# A minibinder against a LytR/AlgR response regulator

A helical leucine flanked by glutamates marked the binding site on this target, a DNA-binding response regulator of the LytR/AlgR family from Bacteroidota. All structures and binding outcomes described here were computational predictions, not measurements.

Target sequence: MNCIIIDDEPLAREELHSMLQEISGPQVIGSFSNTVAAEKFLSEHSTDLVFLDIQMPKTTGLEFVEKIPKSSMVIFTTAYPQYALESYELDAIDYLLKPFNNERLQKAVDKAMHYNDLLAANKENRLEKSTLEFMIIRSEKKFYKVNFADIKYLEGLKDYTLIHTTSQKIIAPMNLKTIHQKIPLPSFIRVSKSYVVNTAHIISFDSYSINFDDGEVPIGETYKENFIRIFTDGQL

Starting binder, 81 residues: SSEEYRRLRARLTELQEEAARVFEEKGASAEEKLRRLKEIFRQAEEVLESLKFYEPAEYVDYYAILFERFIERAERKVREQ

That leucine, target L11, was surrounded by Q16 from the binder's first helix and L66, F67 and F70 from its third. Binder R9 formed a salt bridge with target E9, while binder R69 and R73 paired with target E15. The third helix also reached target loops at A79, Y80 and K98 to F100. Every replacement below was made in the binder.

## E17F

E17F reduced predicted binding relative to the starting design, the initial running best. The first-helix glutamate had rested against target P10. An aromatic ring may have been too bulky there, but the candidate could not be placed reliably.

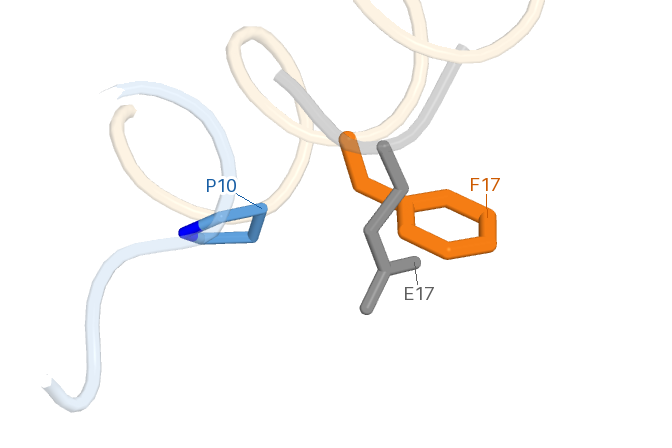
E17F beside target P10, with the old side chain gray, the new one orange and the target blue. Only one of the repeated predictions is pictured each time, with dashes for its possible hydrogen bonds; the text goes by what most predictions agree on, which may be fewer bonds.

## Y63K + F70R

The third-helix pair Y63K + F70R ranked worse than the running best. Y63 had hydrogen-bonded to target E9, and F70 had covered target L11, E14 and E15. Positive charges might seem suited to this acidic surface, yet no dependable pose emerged, perhaps because nonpolar contact was lost.

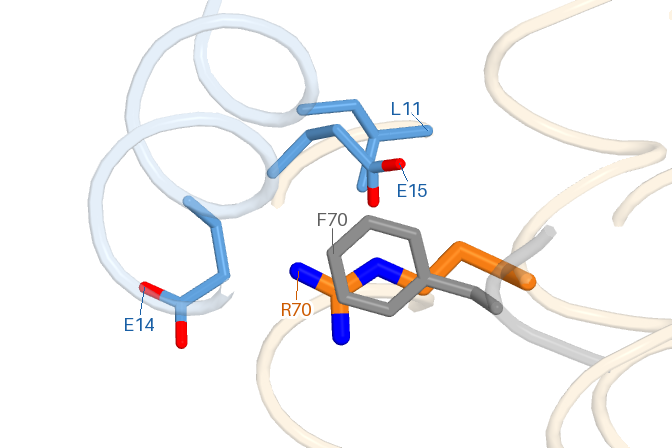
F70R with target L11, E14 and E15.

## P56D

P56D left predicted binding essentially unchanged and was not kept. The loop proline had only grazed target Y80. Aspartate made fuller contact, and binder E58 reached target P81, without evident benefit.

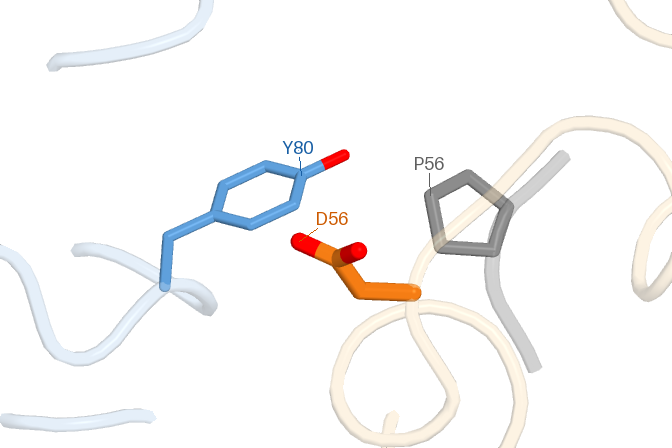
P56D next to target Y80.

## E17M + R69N

Predicted affinity decreased sharply with E17M + R69N. E17 had touched target P10, while R69 had held both the E15 carboxylate and the F100 backbone of the target. Short, neutral asparagine probably could not span those partners, although the pose was uncertain and methionine may have contributed.

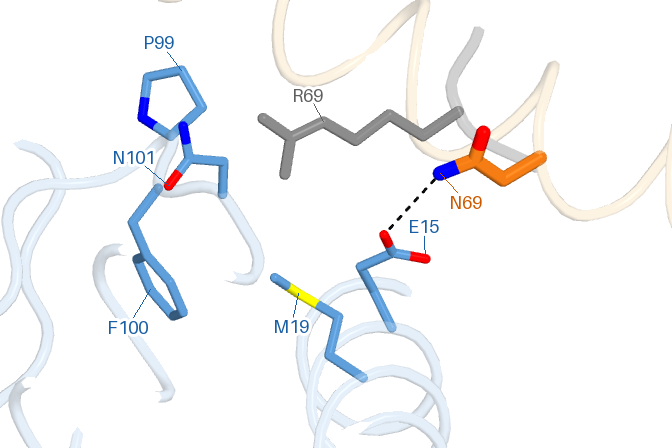
R69N among target E15, P99 and F100.

## Y62F

Y62F was predicted to diminish binding greatly. The third-helix tyrosine had lain against target K98 and P99, and removing just its hydroxyl left no trustworthy pose. Ring packing did not explain so large a loss, which suggested a polar role for the hydroxyl.

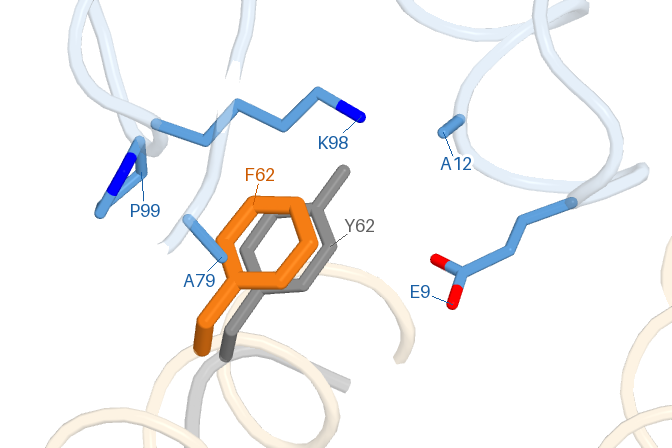
Y62F with target A79, K98 and P99.

## Y62D + R69Y

The candidate carrying Y62D + R69Y was far inferior by the score, and its placement was unresolved. It gave up both the ring against target K98 and P99 and the positive charge facing target E15. Either loss could have mattered.

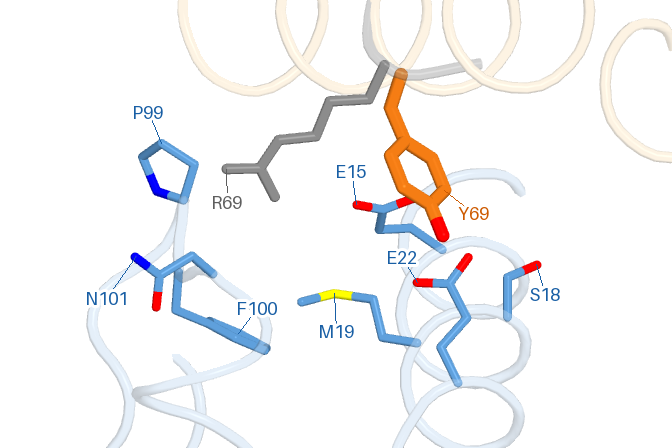
R69Y, overlaid on the earlier design's pose, near target E15, P99 and F100.

## A20M + L66F

With A20M + L66F, predicted binding was strongly reduced. A20 had lightly brushed target L11 from the first helix, while L66 had fitted against target L11, A12 and E15. Enlarging both may have crowded the interface, though no reliable structure confirmed this.

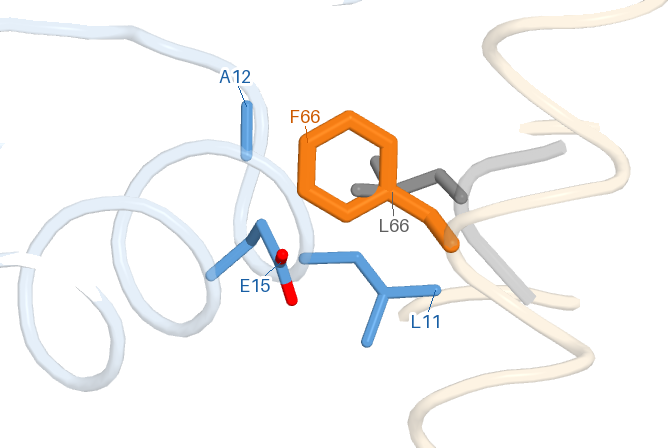
L66F against target L11, A12 and E15.

## Q16M

Q16M ranked about level with the running best and was not retained. Glutamine had hydrogen-bonded to target E9 and the backbone of target L11, whereas methionine simply lay against both residues. That packing, with a new salt bridge from binder R76 to target E22, may have offset the lost bonds.

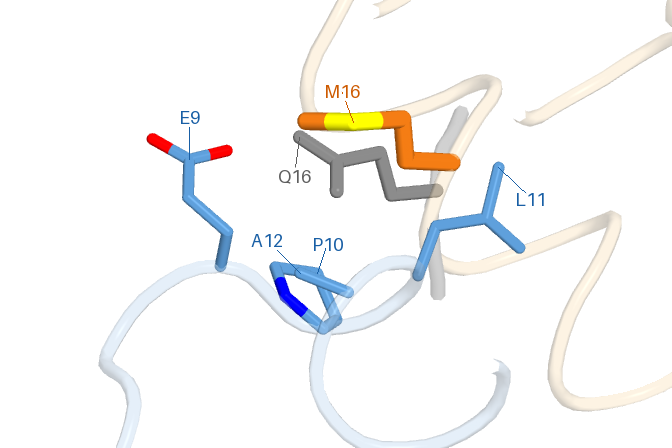
Q16M alongside target E9, P10, L11 and A12.

## Q16Y

Q16Y caused a large decrease in predicted affinity. No convincing arrangement replaced glutamine's contacts with target E9, P10 and L11. Since methionine had been tolerated, the rigid bulk of the ring was a likelier cause than the loss of hydrogen bonds.

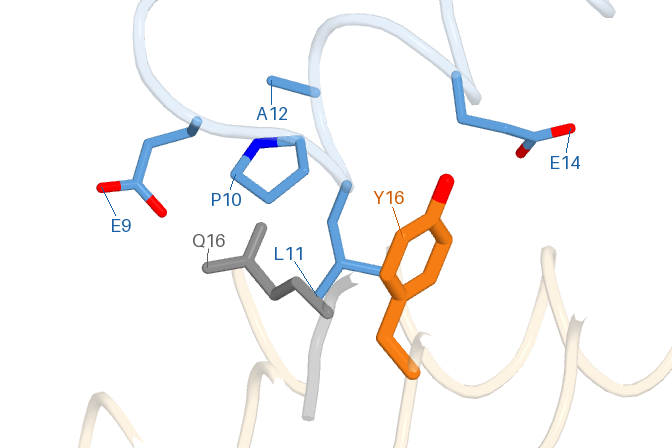
Q16Y alongside target E9, P10 and L11.

## E24Q + R73M

Predicted binding was about the same with E24Q + R73M, so the starting design remained the running best. On the first helix, glutamine exchanged a like-charge approach to target E14 for a hydrogen bond. On the third, methionine gave up the salt bridge to target E15 and only skimmed target S18. The effects may have cancelled.

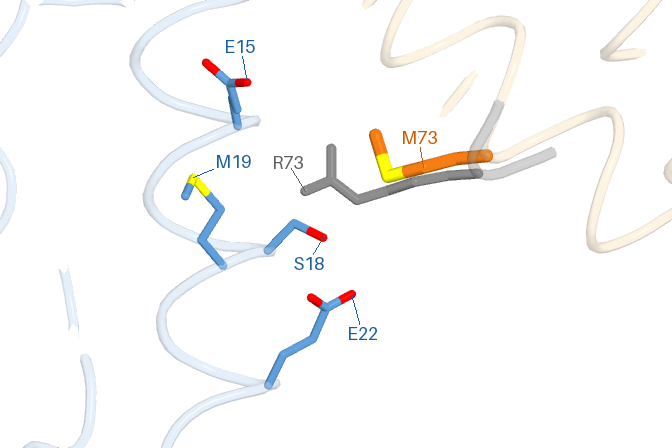
R73M near target E15, S18 and E22.

## Y62F + L66F

Y62F + L66F ranked far worse. The original residues had met the target at K98 and P99 and at L11, A12 and E15, respectively, and the new contacts could not be established. Because Y62F alone had been very damaging, this candidate said little about L66F.

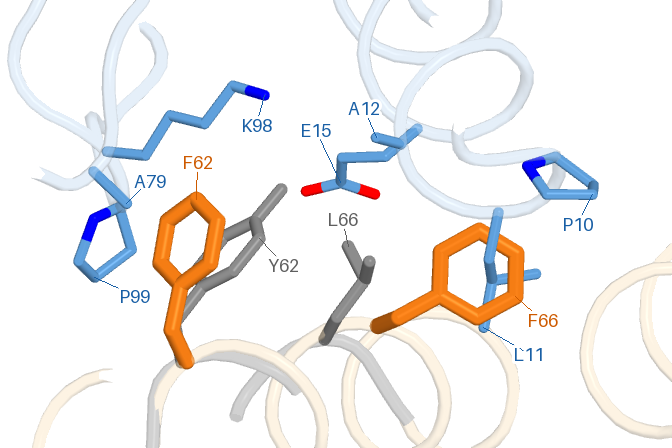
Y62F + L66F, overlaid on the earlier design's pose, with target L11, A12, K98 and P99.

## S50E + F70L

S50E + F70L greatly improved predicted binding and became the running best. Position 50, on the second helix, made no stable target contact before or after. Leucine at 70 kept the contact with target L11 but shed those with E14 and E15. Binder R73 switched from target E15 to E14, binder R9 gained a salt bridge to target D8, and binder Y63 lost its hydrogen bond to target E9.

The smaller side chain plausibly covered the target leucine without pressing a ring against two carboxylates, which prefer water or polar partners. An indirect contribution from S50E could not be excluded.

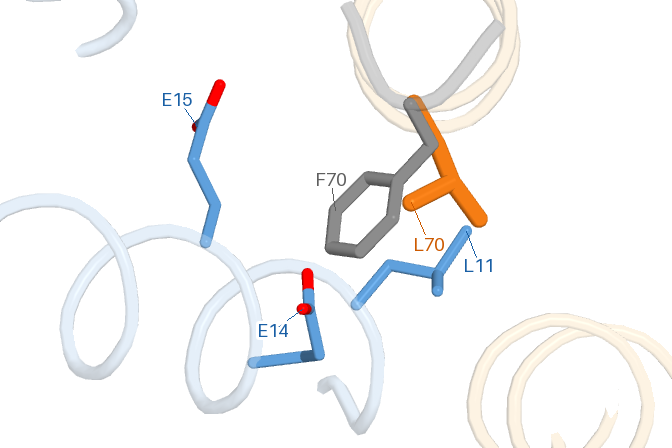
F70L with target L11, E14 and E15.

## E24R

Added to this running best, E24R was predicted to boost binding and was carried forward. Glutamate had placed a negative charge near target E14. Arginine instead formed a salt bridge with it and a hydrogen bond to target H17. Turning repulsion into attraction probably explained the gain, even though the bridges from binder R9 to target D8 and binder R73 to target E14 disappeared.

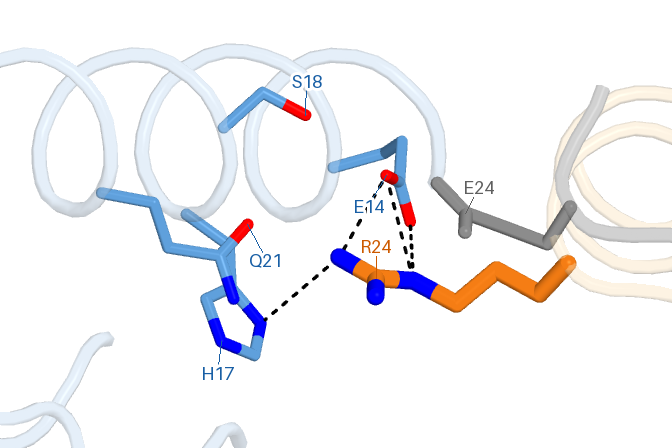
E24R with target E14 and H17.

## Y59L + R69I

Y59L + R69I was markedly inferior by the score. At third-helix position 59, leucine kept the contact with target Y80 but lost that with A79. Isoleucine still touched target E15, but could supply neither the salt bridge nor the hydrogen bond to the target's F100 backbone. Those polar losses were a likely cause, though the replacements were not separated.

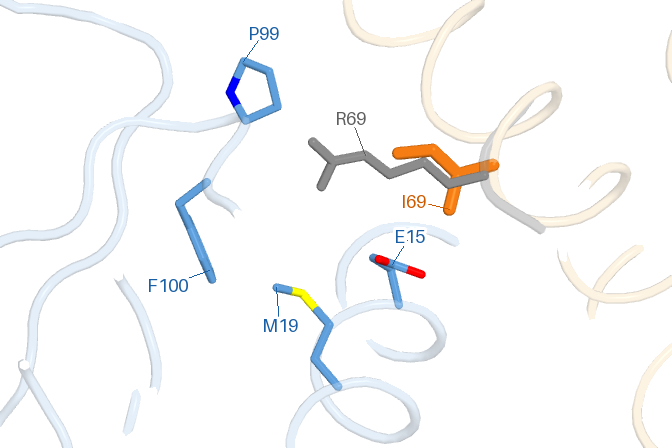
R69I among target E15, P99 and F100.

## L37I + Y63L

Predicted affinity increased with L37I + Y63L, and both were kept. Neither residue at second-helix position 37 engaged the target steadily. Y63 by now scarcely reached target E9, whereas leucine settled against it. Binder Y59 gained a hydrogen bond to the same glutamate, and binder Y62 reached target A79, although some packing at target L11, E14 and E15 was lost. Leucine may have made room for the neighbouring tyrosines, but the credit belonged to the pair.

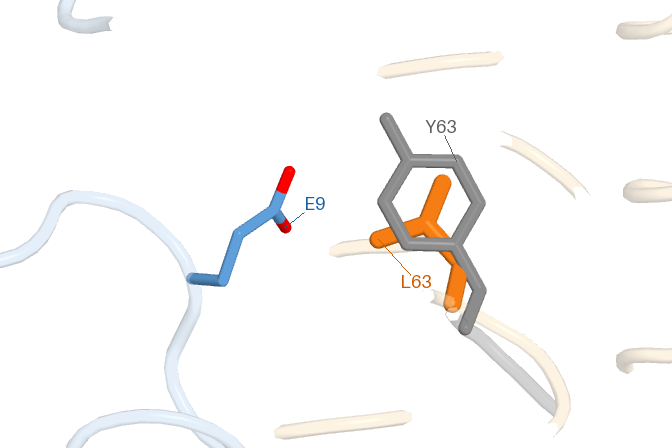
Y63L beside target E9.

## The resulting design

The best candidate overall combined E24R + L37I + S50E + Y63L + F70L. It ranked far better than the start, and its interface was predicted with confidence.

Final sequence: SSEEYRRLRARLTELQEEAARVFREKGASAEEKLRRIKEIFRQAEEVLEELKFYEPAEYVDYLAILFERLIERAERKVREQ

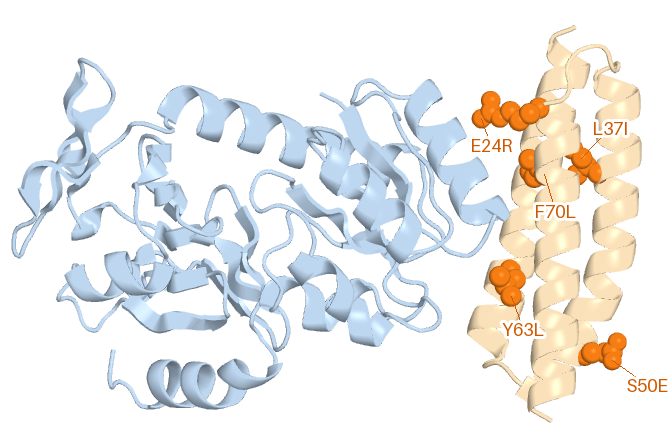
The final complex, with the target pale blue, the binder pale orange and side chains that differ from the start as orange spheres.

## What the target wanted from a binder

The predictions favored a compact nonpolar cover over target L11, supplied by binder L66, F67 and L70, with a flexible glutamine or methionine at 16. Leucine at 63 suited the contact with target E9, although it, like leucine at 70, was tested only in a pair.

Around that centre, they favored arginines facing glutamates: binder R9, R24, R69 and R76 met target E9, E14, E15 and E22, respectively. The evidence was cleanest for R24. Every candidate lacking R69 ranked far worse, but each carried a second replacement. At the target loops, the preferred design kept tyrosines at 59 and 62, the latter ultimately hydrogen-bonding to target K98.

The predictions argued against removing the Y62 hydroxyl, introducing aromatic bulk at binder positions 16 or 17, and leaving an acid opposite target E14. Less certainly, they disfavored enlarging positions 20 and 66 together or placing positive charges at both 63 and 70.